Target, an alpha/beta hydrolase from Streptomyces (possibly one domain of it): MVVAHSLGTVVAYEALCAERRHRDLTLVTLGSPLGIRNLVLDRLDPAPLSGRARWPGAVRAWTNVADGSDVVALVPELAPAFGEAVRDVRVHNGTHAHDARPYLTAAETGRAIAEALGMPGA

Starting design, a 92-residue minibinder: GDFFDFDDENNYKKILLAIASELSSSDDPDDDDPDPEPSSVKSSSSDGIIFVSMSGGKTIVIVIDDDSISIFFSNSKFLKKDAVELVIKLLS

Predicted structure:
């Protein structure tokens, strides 16, 4: 599985779009700028077609985790641009809303990881 | 339920805390170490976790599998294309 934070979500997206050897990977994005038009979304490789981004072919499940106060996650919901299969989840990280640590310790993130690894009680 | 493996749940929490701990150390602004190759890429299984964070000109890639934790760290401007290629190689 792949877990990505901040601009690392752009790296993960483009790698998973280029990946041909896998079809069943899980992607978790944390504090992602992917939905920001012009600055990020329209500059992706592959580029969106008519405002619709390509679904990464290596990915079977995508959970997107965003805090509403995270200025990098300016567009906190990715399903509108990337497809209805994206599971958009809102969290409350407290003071350092963009930091990776609050995202990684959030129960919603832990559940998405446990589900991907086949762990019981996820 | 009755097969509930409490060790498995605790294991992924430890993995998440380890990632969070490494990210705290990466916030050091003067760490300019271009050595991404601490003898540690032991990708023998596809069931691992690849973590990728790219913020403030710092790139961190952490690979977690059953028997190892590998950390790739750079304070230099890691080109997006080079980071993408690294992740593709780690997915092998």
């Amino acid at each position: 599985m792949v877990v990505a934070h901040s601009l690392g979500t752009v790296v993960a997206y483009e790698a998973l779009c280029a990946e041909r050897r896998h079809r069943d990977l899980t992607l978790v994005t944390l504090g992602s700028p992917l939905g920001i038009r012009n600055l990020v979304l329209d500059r992706l490789d592959p580029a969106p077609l008519s405002g619709r981004a390509r679904w990464p072919g290596a990915v079977r499940a995508w959970t997107n985790v965003a805090d509403g106060s995270d200025v990098v996650a300016l567009v906190p919901e990715l399903a509108p641009a990337f497809g209805e299969a994206v599971r958009d989840v809102r969290v409350h990280n407290g003071t350092h809303a963009h930091d990776a640590r609050p995202y990684l310790t959030a129960a919603e993130t832990g559940r998405a990881i446990a589900e991907a690894l086949g762990m019981p009680g996820a | 339920g009755d097969f509930f493996d409490f060790d498995d749940e605790n294991n992924y929490k430890k993995i998440l805390l380890a990632i969070a701990s490494e990210l705290s150390s990466s916030d050091d602004p003067d760490d300019d170490d271009p050595d991404p190759e601490p003898s540690s890429v032991k990708s023998s299984s596809s069931d691992g976790i690849i973590f990728v964070s790219m913020s403030g000109g710092k790139t961190i890639v952490i690979v977690i599998d059953d028997d190892s934790i590998s950390i790739f760290f750079s304070n230099s401007k890691f080109l997006k294309k080079d980071a993408v290629e690294l992740v593709i190689k780690l997915l092998s």

The binder's first strand pairs with the target strand running from M1 to H5. Its first helix lies against target R101, L104, I113 and A114, and its second against target V11, E14 and A15. All structures here are predicted, and every binding outcome is calculated from them rather than measured. Mutations are always in the binder, and each mutant is built from and compared with the best design so far.

## Mutant 1

Problem: What do D8N and K13E, both in the first helix, do?

Solution: Predicted affinity is essentially unchanged. D8 only grazes target M119, and N8, K13 and E13 have no lasting contacts, which may explain why their charge matters little. The starting design stays.

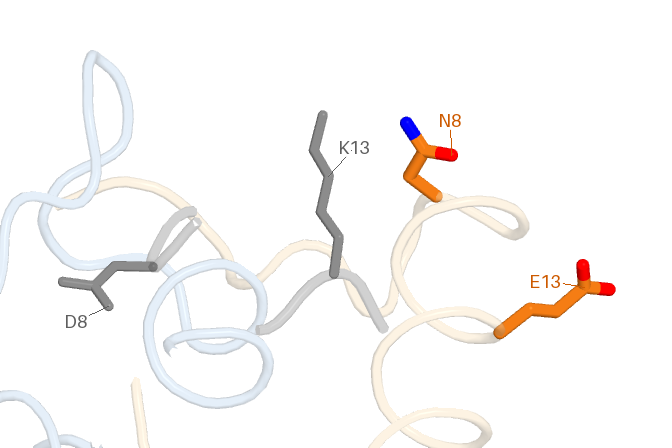
D8N and K13E, with the old binder overlaid on the new pose; old side chains are gray, new ones orange, and target residues, too distant to appear here, blue. In every panel, a dashed line is a polar contact in that particular model; the discussion ignores those that don't recur across predictions.

## Mutant 2

Problem: How does the second helix respond to V84Y and V87F?

Solution: The calculation disfavors this mutant, and it is dropped. Both valines touch target A15, and V84 also meets target V11 and E14. The mutant has no reliable pose; aromatic rings may be too bulky between these helices.

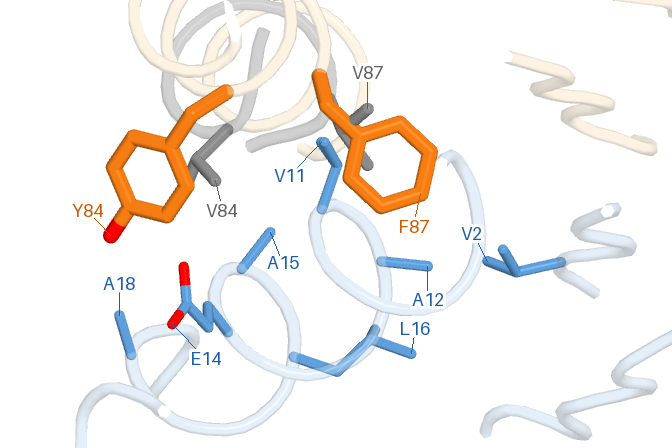
V84Y and V87F near target V11, E14 and A15.

## Mutant 3

Problem: What follows from A20I in the first helix and S92N at the C-terminus?

Solution: The calculation shows no preference, so neither is kept. I20 adds target L104 to alanine's contact with target R101, and N92 hydrogen-bonds to target E19. Losses may offset these gains, including alanine's backbone hydrogen bond to target R101 and binder L16's contact with target I113.

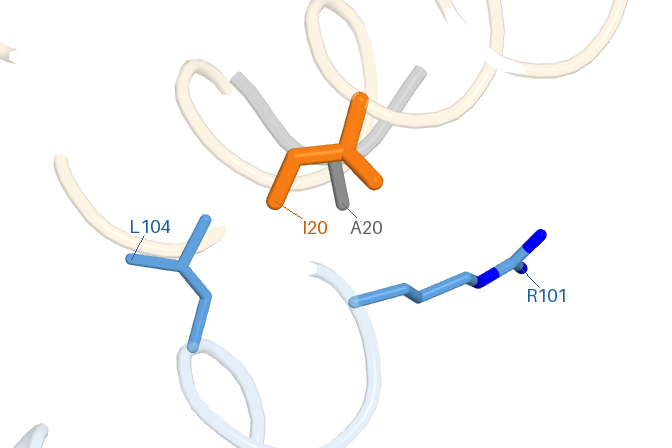
A20I beside target R101 and L104.

## Mutant 4

Problem: How do F3Y, in the N-terminal loop, and A83R, in the second helix, fare?

Solution: The pair is computed to be unfavorable and is discarded. F3 has no persistent contact, while A83 rests on target V11. No dependable pose emerges, but a long, charged arginine plausibly suits that nonpolar spot poorly.

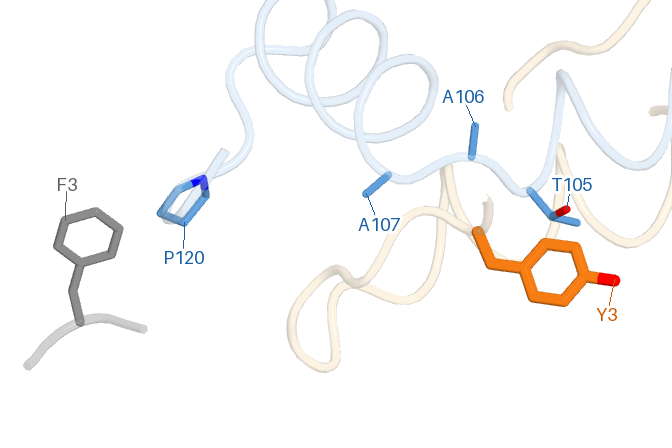
F3Y, overlaid on the earlier pose, near target T105, A106, A107 and P120.

## Mutant 5

Problem: What about I19L in the first helix with terminal S92T?

Solution: Predicted binding stays about level, and neither is adopted. L19 loses isoleucine's contact with target L104, but binder L16 picks it up, perhaps compensating. T92 rests against target R21, which serine only brushes.

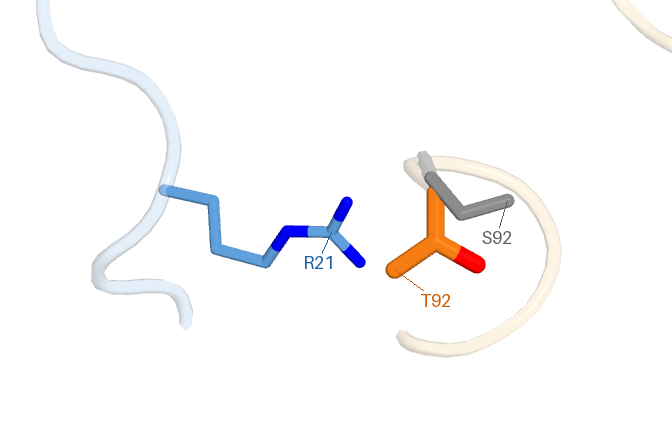
S92T beside target R21.

## Mutant 6

Problem: What happens with V87T and L91H in the second helix?

Solution: Predicted affinity decreases, so both are rejected. V87 lies against target A15; L91 touches target E19 and makes a backbone hydrogen bond to target H22. The mutant's placement is uncertain, but added polarity may weaken this packing.

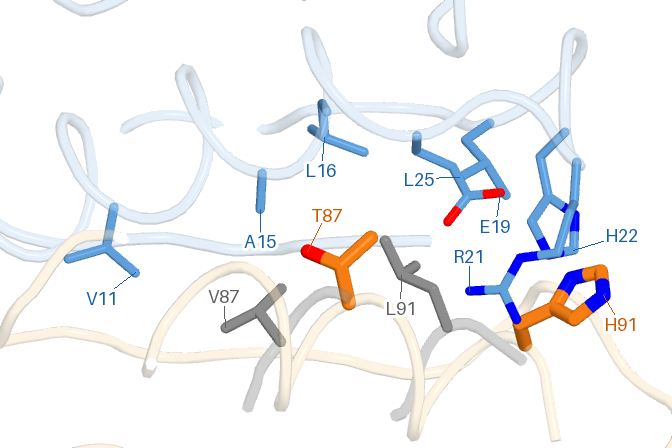
V87T and L91H, overlaid on the earlier pose, near target A15, E19 and H22.

## Mutant 7

Problem: What comes of S24D in the first helix and I50Y in the pairing strand?

Solution: This mutant is predicted to bind worse and is set aside. S24 hydrogen-bonds to target R101, and I50 pairs through its backbone with target M1 and V3. Aspartate could in principle attract arginine, and tyrosine could keep the backbone bonds, so without a trustworthy pose the cause is unclear.

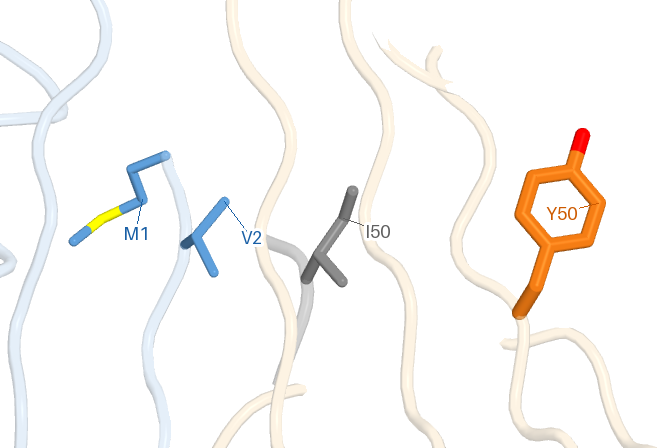
I50Y, overlaid on the earlier pose, near target M1 and V2.

## Mutant 8

Problem: How does the first helix take Y12A and A20L?

Solution: Predicted affinity increases, and this becomes the best design so far. Y12 touches target G110, A114 and M119; the smaller A12 meets target I113 and A114. L20 covers target R101 and adds L104, while binder I15 gains target L117. The helix may seat better, though neither mutation can be credited alone: I20 reaches the same residues in mutant 3 without a net gain.

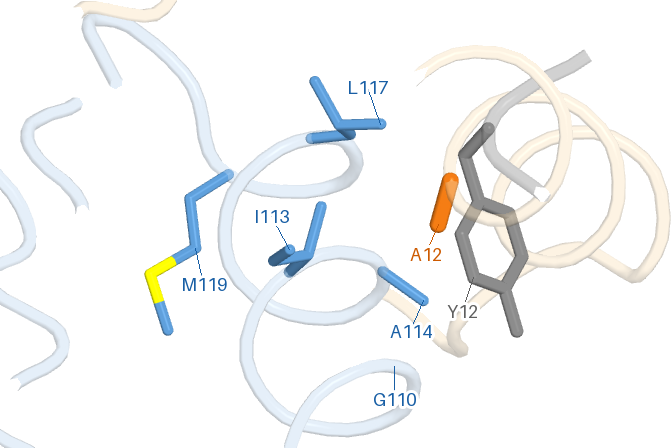
Y12A among target G110, I113, A114, L117 and M119.

## Mutant 9

Problem: What do A12D in the first helix and S53I in the pairing strand do?

Solution: The calculation strongly disfavors them, and neither is kept. No reliable pose is found. Aspartate would put charge against nonpolar target I113 and A114, and isoleucine lacks the hydroxyl with which S53 can hydrogen-bond to target H5. Either could be responsible.

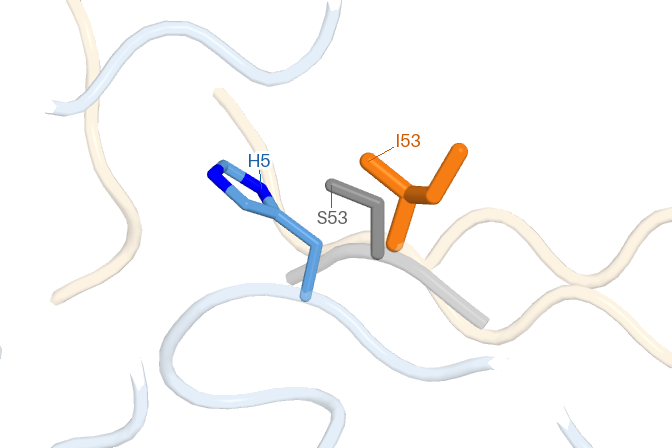
S53I beside target H5.

## Mutant 10

Problem: How does the pairing strand respond to I50T and F51W?

Solution: Predicted affinity decreases sharply, and the mutant is dropped. F51 nestles among target V3, H5 and L104, where tryptophan may not fit. Threonine could retain I50's backbone bonds but offers less nonpolar surface. The uncertain pose leaves both explanations open.

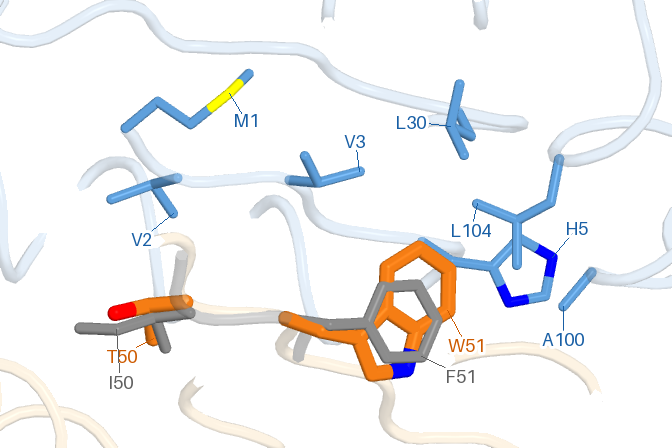
I50T and F51W near target M1, V3, H5 and L104.

## Mutant 11

Problem: What results from S24N in the first helix and V84W in the second?

Solution: The pair is computed to be unfavorable and is not retained. The mutant cannot be placed with confidence. Asparagine may disturb serine's bond to target R101, although mutant 1 loses that bond at no evident cost. As in mutant 2, a large ring may crowd target V11, E14 and A15.

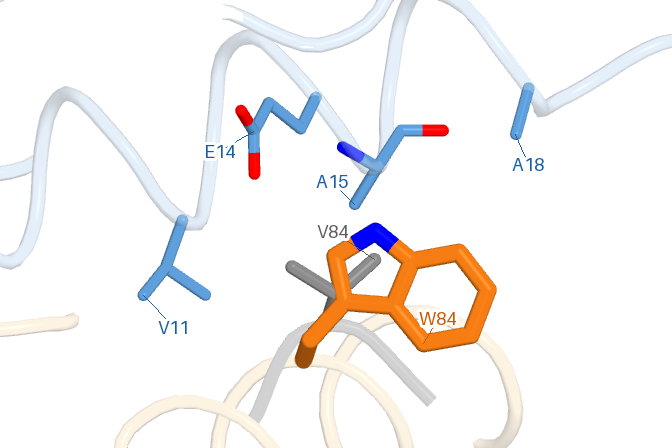
V84W near target V11, E14, A15 and A18.

## Mutant 12

Problem: How do G48K in the pairing strand and I88L in the second helix fare?

Solution: The calculation favors them, and both are carried forward. K48 simply keeps glycine's backbone bond to target M1. Where I88 touches only target A15, L88 also reaches target A18 and E19 and makes a backbone hydrogen bond to target R21. This broader fit may explain the gain, though the mutations are not tested separately.

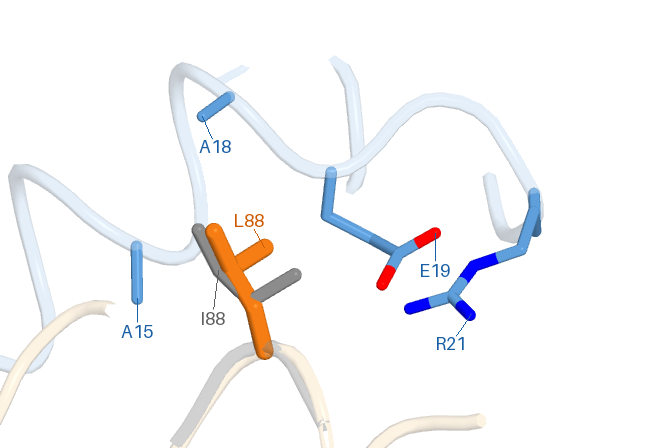
I88L beside target A15, A18, E19 and R21.

## Mutant 13

Problem: What happens with K48W and M54N, at opposite ends of the pairing strand?

Solution: This mutant is predicted to bind much worse and is discarded. It has no dependable pose. K48 contacts the target through its backbone, whereas M54 also lies across target L7, G8 and V11. Short, polar asparagine probably covers that patch poorly.

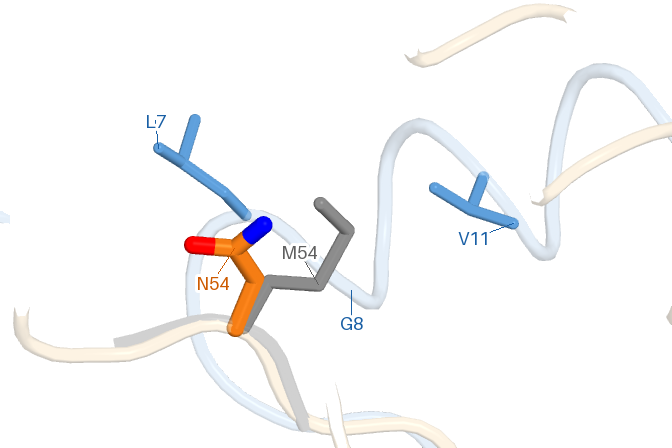
M54N near target L7, G8 and V11.

## Mutant 14

Problem: What comes of L16F in the first helix and F51L in the pairing strand?

Solution: Predicted affinity decreases, so neither stays. The binder shifts: F16 loses leucine's contacts with target L104 and I113, and L51 keeps target V3 and L104 but loses H5. Binder L20 also leaves target R101 and L104. Side-chain shape seems to matter even among nonpolar residues.

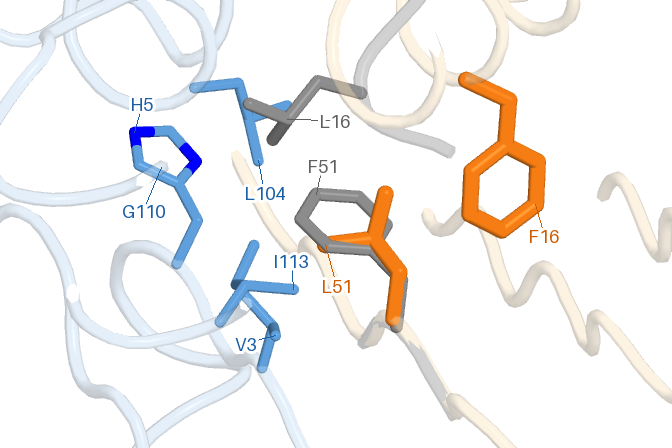
L16F and F51L near target V3, H5, L104 and I113.

## Mutant 15

Problem: What about F51D in the pairing strand with L91V in the second helix?

Solution: The pair is computed to be highly unfavorable and is rejected. With no reliable pose, the reasons are tentative: aspartate would bring charge between target V3 and L104, and valine may fall short of target E19, which L91 touches.

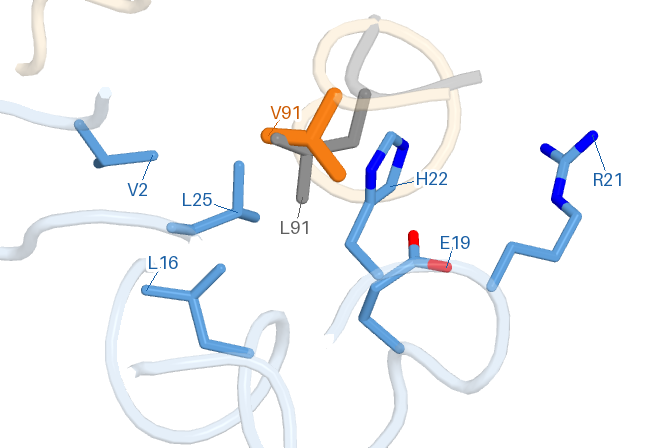
L91V near target L16, E19, R21 and H22.

## Mutant 16

Problem: What do D47F, in the loop before the pairing strand, and I49V, within that strand, do?

Solution: This mutant is predicted to bind much better, and both mutations are kept. D47 has no lasting contact, but F47 settles on target L117, as do binder D8 and I15. V49 keeps isoleucine's contact with target M1 and gives up L117. Trading a charge for a ring beside this leucine plausibly helps, perhaps with valine making room.

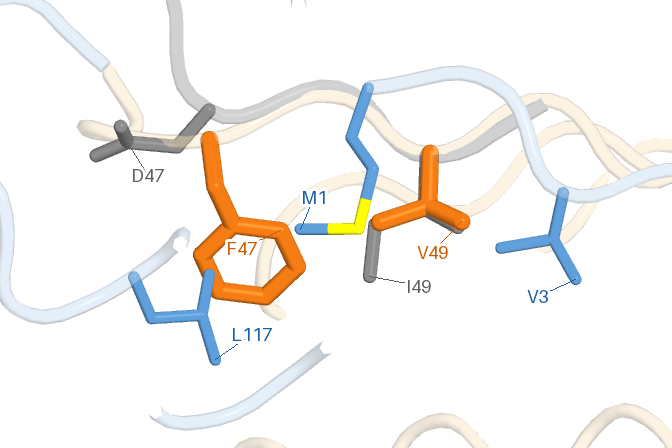
D47F and I49V near target M1, V3 and L117.

## What the target wants

The best design overall carries Y12A, A20L, D47F, G48K, I49V and I88L, and is predicted to bind far better than the start, with a confidently modelled interface.

Final design: GDFFDFDDENNAKKILLAILSELSSSDDPDDDDPDPEPSSVKSSSSFKVIFVSMSGGKTIVIVIDDDSISIFFSNSKFLKKDAVELVLKLLS

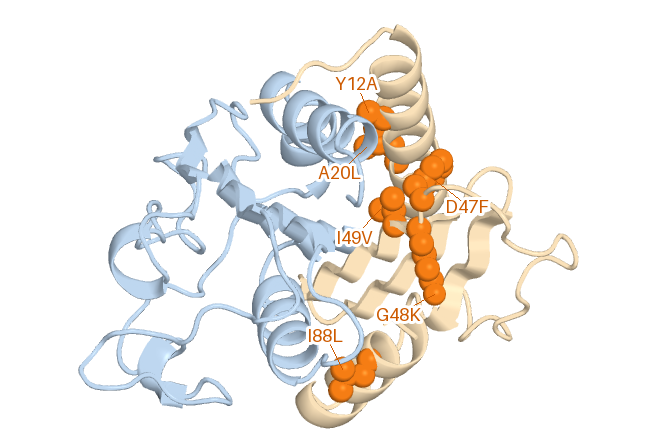
The final complex, with the target pale blue, the binder pale orange and the changed side chains as orange spheres.

The predictions favor a binder strand, residues 48 to 54, whose backbone pairs with target M1 to L7. It carries phenylalanine at 51, serine at 53 beside target H5, and methionine at 54 over target L7 and G8. Just before it, a ring at 47 covers target L117.

In the first helix, they favor a small residue at 12 against target I113 and A114, with leucines at 16 and 20 around target L104. In the second, they favor compact nonpolar residues at 83, 84 and 87 against target V11 and A15, followed by leucines at 88 and 91. Binder D27 and K80 add salt bridges to target R101 and E14.

The calculations disfavor mutants with charge at 12, 51 or 83, large rings at 16 or 84, polar residues at 54 or 87, or any tested replacement of I50 or F51. Because mutations come in pairs, each single-position preference remains an inference.